# A helical minibinder against an Enterobacteriaceae acetyltransferase

Target acetyltransferase: MNYFIRPATPDDINKIIEYTTQEAQESEGSVIDLVAVGRGVTSAFSENPHSKYWVMEDSSGTVIANTSVVKEWSDFHGNDYWWIQSFYIAPEHRGMGLADELIKHLTKEAKSEKALELRLYVHGDNGRAIRAYERCGFTESPYTIMKVGL

Starting binder, 76 residues: MSKREKERMKESFVGYGAQVLIQNAYNPKLDEILEEVLEIIEPVVKNYAKGEAEELLEEIRKELEEILEKVKEARQ

Computed backbone of the complex, before any changes:
């Protein structure tokens, strides 16, 4: 079966919100506030977007996966890091190498804009995801994330 | 923006709004939640539909208001 990856358009917003909600439920078991998710997703299609989305279609034109990127400027290198923020493949299409295809597509897009690297967060307890990303060429960062509540 | 593109965008936003209304069906401020949905989608509709934005927003509002009334009826 052939798959096609393209930039998302506003037609895709409802599906992207659905997948974002399912992603959160699967990873954290949380019920997502659809008003908040809608605000986050729709900003990618505003005049000054905070993120960019791509969708993957199957051969019938049905969207079956999405991913998004947020850019982070590096003062030291004078270019952007690309952070993968959303990354979701519909369950019935998993185990078919489509994650690799989506990451390869993002790599091509990032290289064309001279991005420094692709980055992502993965929960330390998620060994399956970590191994999957390692197979795609990701390696562990030497940095630790620190936070303080506001 | 083509007629088909406008129809697909409308369907997408009506679908989103319907899910919000269903999720919040028993919220006493459901009318305010609908207005919040319309505020969220407005910048995207303006960005893509341009001079046709007001007409498209009104069409989306009307469809979501119909859904709102059905949600209110079902929760009795």
């Amino acid at each position: 079966m052939n798959y096609f990856i393209r930039p998302a358009t506003p037609d895709d917003i409802n599906k992207i919100i659905e997948y974002t909600t399912q992603e959160a439920q699967e990873s954290e078991g949380s019920v997502i506030d659809l008003v908040a998710v809608g605000r986050g997703v729709t900003s990618a299609f505003s005049e000054n977007p905070h993120s960019k989305y791509w969708v993957m279609e199957d051969s019938s034109g049905t969207v079956i996966a999405n991913t998004s990127v947020v850019k982070e400027w590096s003062d030291f290198h004078g270019n952007d890091y690309w952070w993968i923020q959303s990354f979701y493949i519909a369950p019935e299409h998993r185990g078919m190498g489509l994650a690799d295809e989506l990451i390869k597509h993002l790599t091509k897009e990032a290289k064309s804009e001279k991005a420094l690297e692709l980055r992502l967060y993965v929960h330390g307890d998620n060994g399956r995801a970590i191994r999957a990303y390692e197979r795609c060429g990701f390696t562990e960062s030497p940095y630790t994330i620190m936070k303080v509540g506001l | 923006m083509s007629k088909r593109e406008k129809e697909r965008m409308k369907e997408s936003f009506v679908g989103y709004g319907a899910q919000v209304l269903i999720q919040n069906a028993y919220n006493p401020k459901l009318d305010e939640i609908l207005e919040e949905v319309l505020e969220i989608i407005e910048p995207v509709v303006k960005n893509y539909a341009k001079g046709e934005a007001e007409e498209l927003l009104e069409e989306i509002r009307k469809e979501l208001e119909e859904i709102l009334e059905k949600v209110k009826e079902a929760r009795q």

The site on the target is built from a helical stretch running from Pro10 to Ile17, another from Leu34 to Phe45, and the loops flanking the latter. It offers nonpolar surface at Pro10, Ile13, Leu34, Val35 and Phe45, alongside the polar groups of Asp11, Asn14 and Arg39. The binder meets it with helices 1 and 2.

All structures and binding changes here are computed, from a model that evaluates predicted interfaces, and none is measured. Each trial mutates the best binder so far, the template, and is compared with it.

## Around target Pro10 and Phe45

Trial 1 puts alanine in place of binder Asn47 and is predicted to impair binding severely. The asparagine, on helix 2, hydrogen bonds to the backbone of target Phe45. A methyl group cannot do that, and the variant has no reliably modelled position on the target, which suggests that the amide helps to locate this end of the helix.

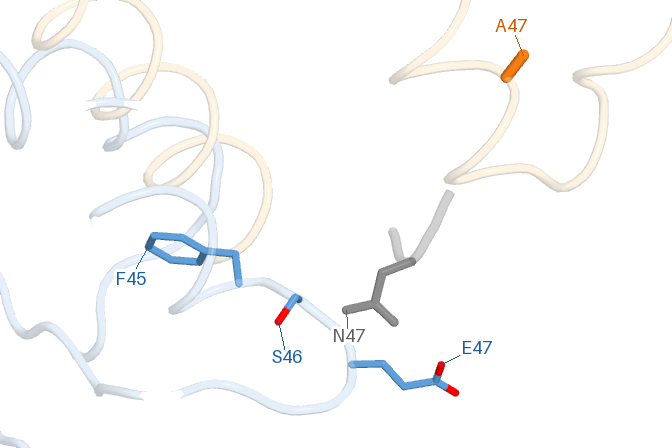
Alanine in place of Asn47, overlaid on the template's pose near target Phe45, Ser46 and Glu47, with the old side chain gray, the new one orange and target residues blue. Dashes in these pictures mark polar contacts in a single prediction; the text counts only contacts that most of the models share.

Lysine in place of binder Met9, in trial 2, is predicted to diminish binding sharply. The methionine lies against the ring of target Pro10, whereas the lysine variant finds no convincing way to dock. Both side chains are long and flexible, so the likely problem is a charge brought onto a nonpolar contact. Met9 stays.

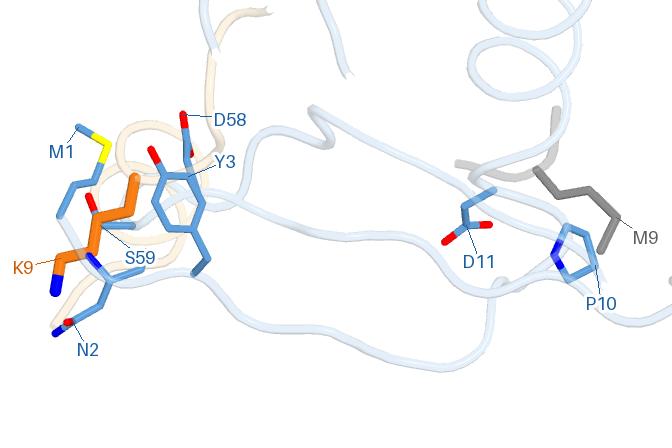
Lysine in place of Met9, overlaid on the template's pose, with target residues including Pro10 and Asp11.

## Target Asn14, Leu34 and the surrounding surface

Trial 3 combines arginine in place of Glu5 with tryptophan in place of Tyr16, and is predicted to leave binding about the same. Binder position 5 only grazes target Asp11 with either charge. Tryptophan does what tyrosine does: it covers target Ile17 and Gly38 and hydrogen bonds to the backbone of Leu34, while its own main chain bonds to target Asn14. Contacts also appear from binder Ser12, Phe13 and Val20 to target Ile13, Thr42 and Val35, respectively, but bring no net benefit. Neither mutation is kept.

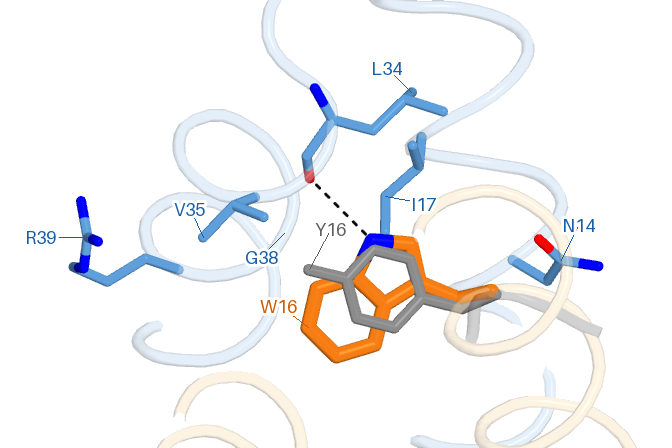
Tryptophan in place of Tyr16, among target Asn14, Ile17, Leu34 and Gly38.

In trial 4, histidines in place of binder Gln19 and Tyr48 are predicted to impair binding greatly. In the template, the glutamine hydrogen bonds to target Asn14 and the tyrosine rests on target Pro10 and Phe45. The variant cannot be placed with confidence. An imidazole might misalign the hydrogen bond or cover the nonpolar patch poorly, but the paired mutations do not tell us which matters.

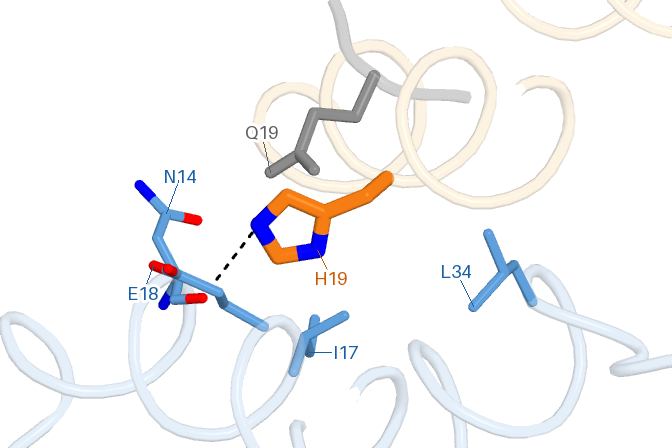
Histidine in place of Gln19, near target Asn14, Ile17, Glu18 and Leu34.

With asparagine in place of binder Tyr16, trial 5 is predicted to diminish binding steeply, and no dependable complex emerges. Asparagine is probably too short to cover target Ile17 and Gly38 and still reach the Leu34 backbone. A helical glycine leaves a shallow hollow that a broad ring can fill, which would explain why both tyrosine and tryptophan serve here. The template keeps Tyr16.

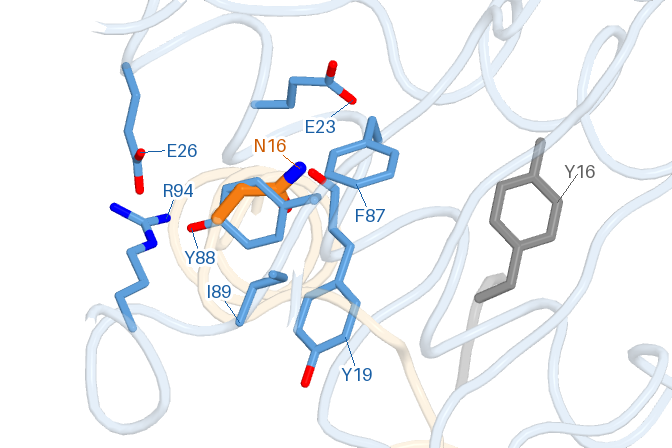
Asparagine in place of Tyr16, overlaid on the template's pose, with target residues including Tyr19, Glu23, Phe87 and Tyr88.

## Target Val35, Arg39 and Ile13

Trial 6, leucine in place of binder Glu36, is predicted to impair binding severely. The glutamate leans on target Val35 and forms a salt bridge with Arg39, and with leucine the binder's placement becomes uncertain. Either the lost charge or the added branched, nonpolar bulk could be responsible. The mutation is dropped.

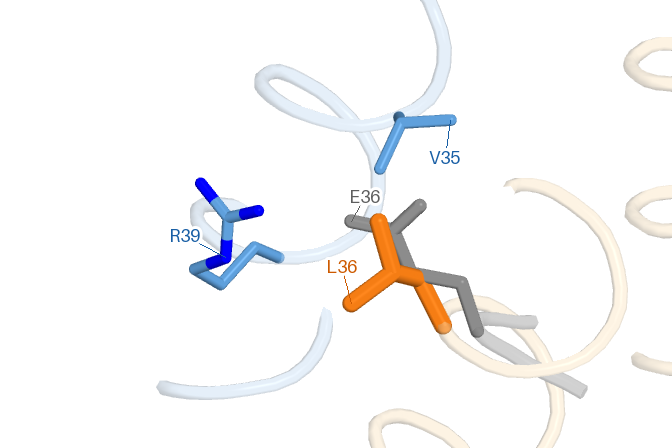
Leucine in place of Glu36, beside target Val35 and Arg39.

Leucine in place of binder Ile40 is predicted to improve binding in trial 7. Isoleucine touches target Val35, Arg39 and Thr42, while leucine retains only Arg39, so the contacts do not explain the gain. Leucine generally suits a helix better than beta-branched isoleucine, and may let helix 2 settle more comfortably. This variant becomes the template.

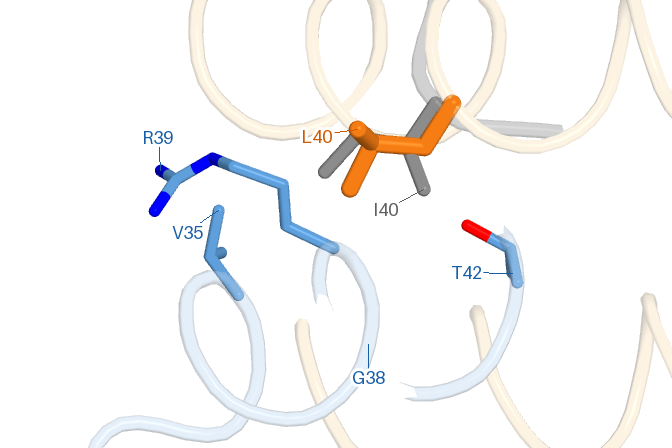
Leucine in place of Ile40, facing target Val35, Gly38, Arg39 and Thr42.

Trial 8 pairs leucine in place of Phe13 with lysine in place of Glu69, and is predicted to boost binding. The leucine meets target Ile13 just as the phenylalanine does, and binder position 69, on helix 3, makes no lasting contact in either form. Elsewhere, binder Val44 now reaches target Ile13, and binder Asn47 gains a hydrogen bond to the backbone of target Ser46. A smaller side chain at 13 may let helix 2 draw closer, though the credit cannot be assigned to either mutation. Both enter the template.

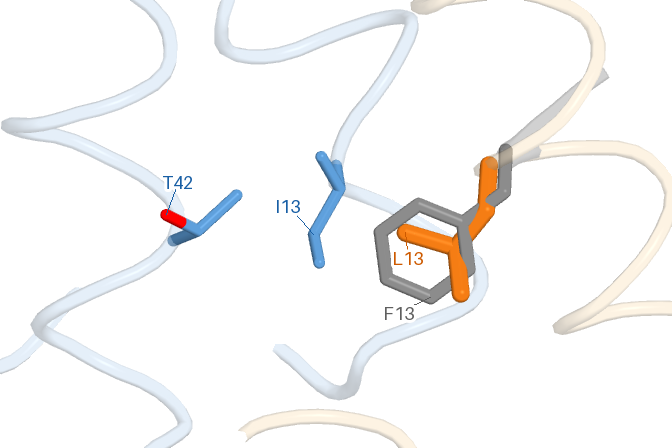
Leucine in place of Phe13, next to target Ile13 and Thr42.

## The patch beside target Asp11

Methionines in place of binder Val44 and Tyr48, in trial 9, are predicted to diminish binding greatly. Each keeps its predecessor's partners: target Pro10, Ile13, Thr42 and Phe45 for position 44, and Pro10 and Phe45 for position 48. However, binder Met9 loses its main-chain hydrogen bond to target Asp11, and binder Ser12 loses its bonds to the backbone of target Pro10 and Asp11. New contacts from binder Ser12, Leu40 and Asn47 to target Asn14, Thr42 and Glu47, respectively, do not compensate. The flexible pair seems to change how helix 1 sits, and is not kept.

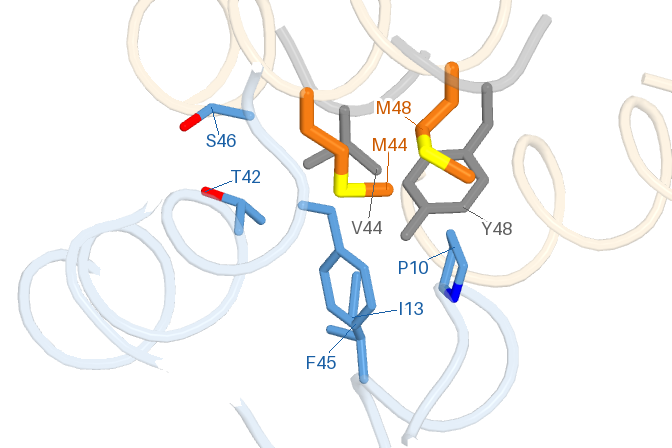
Methionines in place of Val44 and Tyr48, with target Pro10, Ile13, Thr42, Phe45 and Ser46.

Trial 10 places histidine in place of binder Arg8, with essentially no predicted change in binding. Histidine still lies against target Asp11 but gives up the salt bridge. That ion pair apparently contributes little, as is common where water competes for the charges. Arg8 remains in the template.

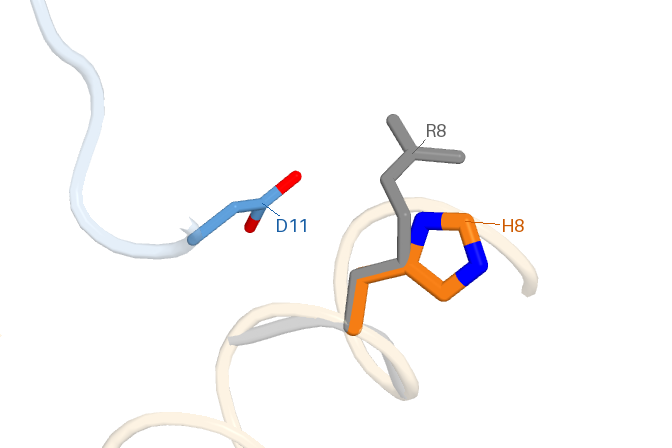
Histidine in place of Arg8, beside target Asp11.

## The two ends of binder helix 1

In trial 11, tyrosine in place of Val20 and tryptophan in place of Gln23 are together predicted to impair binding severely. Both original binder residues touch target Leu34, and the glutamine also hydrogen bonds to the backbone of target Ile32 and Leu34. The variant yields no trustworthy docking and is set aside. Crowding by the rings and loss of the amide are both plausible causes.

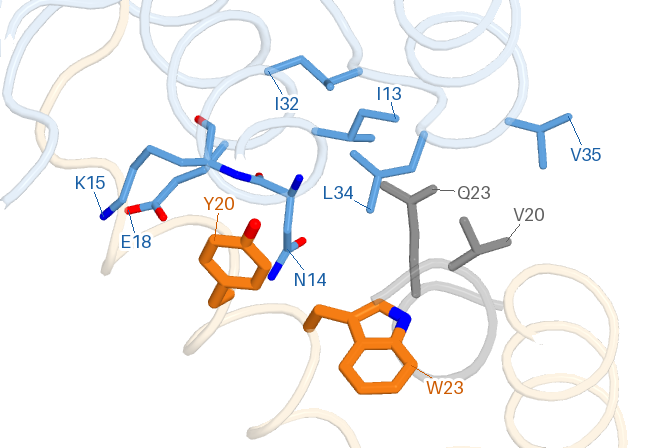
Tyrosine in place of Val20 and tryptophan in place of Gln23, overlaid on the template's pose, with target residues including Asn14, Ile32, Leu34 and Val35.

Threonine in place of binder Glu5 leaves predicted binding much as it is in trial 12. Like glutamate, and like arginine earlier, threonine merely brushes target Asp11. The position seems too peripheral for its chemistry to matter much, and the template is unchanged.

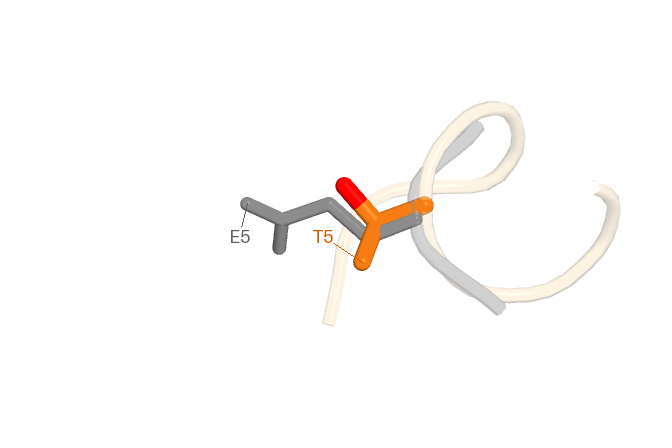
Threonine in place of Glu5, with no target residue near enough to show.

## Along binder helix 2

Trial 13, glutamate in place of binder Leu40, is predicted to diminish binding. The contacts alone would suggest otherwise: glutamate keeps the packing against target Arg39, adds a salt bridge to it and a hydrogen bond to its backbone, and touches target Val35. Perhaps stripping water from a carboxylate here costs more than those interactions repay. Leu40 stays.

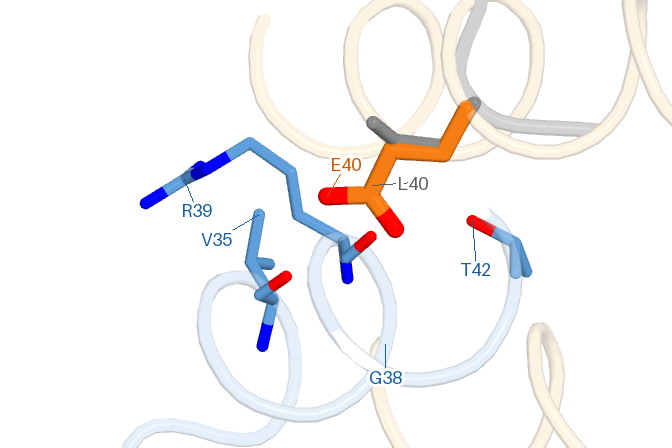
Glutamate in place of Leu40, facing target Val35, Gly38, Arg39 and Thr42.

Glutamate in place of binder Tyr48 is predicted to impair binding heavily in trial 14. The tyrosine covers target Pro10 and Phe45, whereas glutamate holds no stable contact. The hydrogen bonds from binder Met9 to target Asp11 and from binder Asn47 to target Ser46 also disappear. A short, charged side chain presumably has little to offer this nonpolar patch, and the tyrosine is retained.

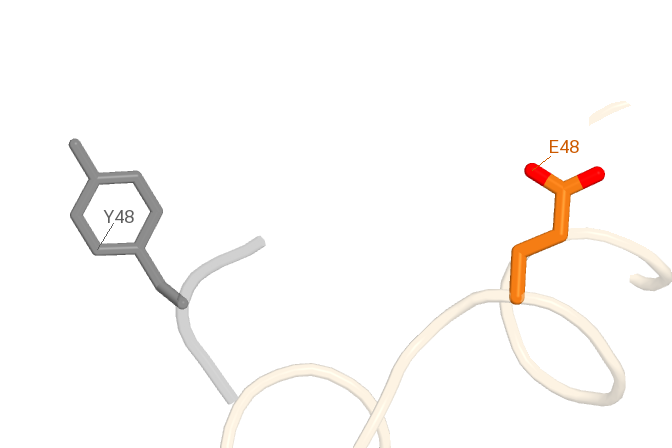
Glutamate in place of Tyr48, with the template overlaid on the variant's pose and no target residue near enough to show.

With valine in place of binder Pro43, trial 15 is predicted to diminish binding sharply. Proline only skims target Phe45 and Ser46, so its contacts hardly explain why the variant lacks a well-defined complex. A proline can bend a helix, and this one may help aim binder Val44, Asn47 and Tyr48 at the target. It stays in the template.

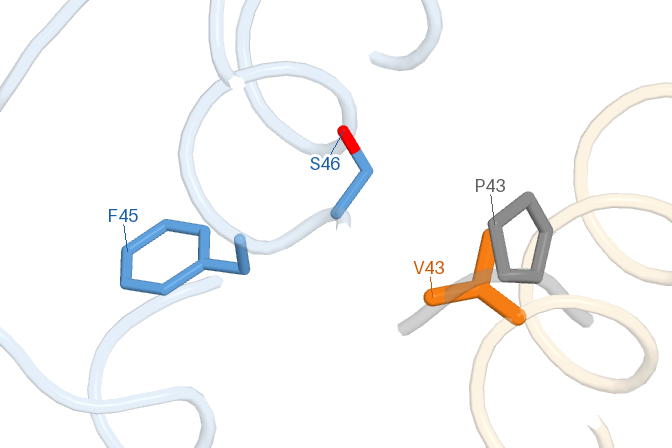
Valine in place of Pro43, overlaid on the template's pose near target Phe45 and Ser46.

Trial 16 puts alanine in place of binder Glu36 and is predicted to leave binding about level. Alanine gives up both the contact with target Val35 and the salt bridge to Arg39. Leucine's earlier penalty therefore looks more like a matter of bulk than of lost charge, although the template has changed in between. Glu36 is kept.

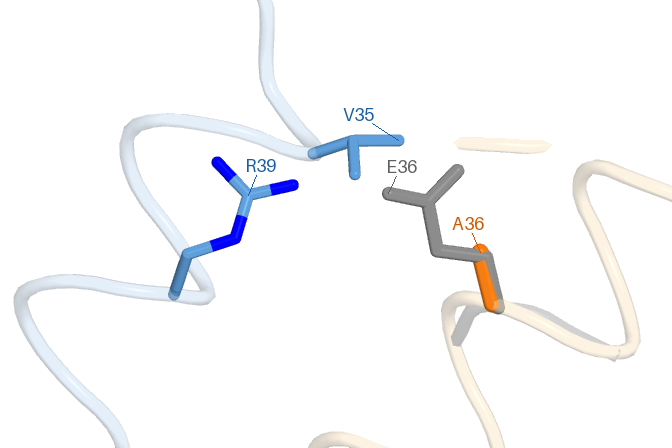
Alanine in place of Glu36, with target Val35 and Arg39.

## The amide of target Asn14

Asparagine in place of binder Gln19, in trial 17, is predicted to improve binding. Either amide hydrogen bonds to target Asn14, so no new partner accounts for the gain. Being one methylene shorter, asparagine may make the bond with better geometry or with less flexibility to lose. The mutation is carried forward.

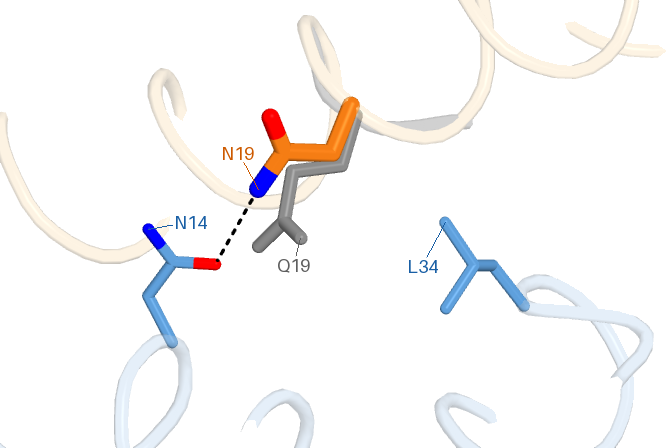
Asparagine in place of Gln19, near target Asn14 and Leu34.

## The whole interface

The best design carries leucine in place of both Phe13 and Ile40, asparagine in place of Gln19 and lysine in place of Glu69. Together these are predicted to boost binding greatly over the start, and the interface is modelled with confidence.

Final binder: MSKREKERMKESLVGYGANVLIQNAYNPKLDEILEEVLELIEPVVKNYAKGEAEELLEEIRKELEEILKKVKEARQ

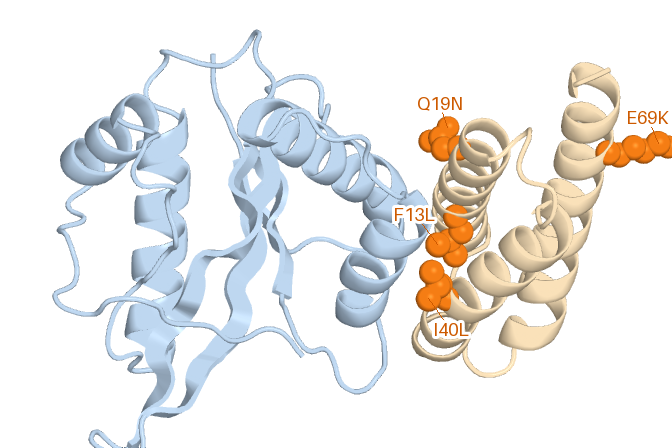
The final complex, with the target pale blue, the binder pale orange and the side chains that differ from the start as orange spheres.

On binder helix 1, the predictions favor nonpolar Met9 against target Pro10, a hydrophobic residue at 13 against target Ile13, and a large aromatic that can donate a hydrogen bond at 16. Neutral polar groups complete that face: binder Ser12 for the target backbone around Pro10, a short amide at 19 for target Asn14, and probably Gln23, beside a compact Val20, for target Ile32 and Leu34.

On binder helix 2, they favor leucine at 40, proline at 43 and asparagine at 47, with Val44 and Tyr48 covering target Pro10 and Phae45. Binder position 5 is tolerant, and the salt bridges from 8 and 36 each appear dispensable. The changes they disfavor are a charge at 9, 40 or 48, a small polar residue at 16, leucine at 36, paired large rings at 20 and 23, paired histidines at 19 and 48, and paired methionines at 44 and 48.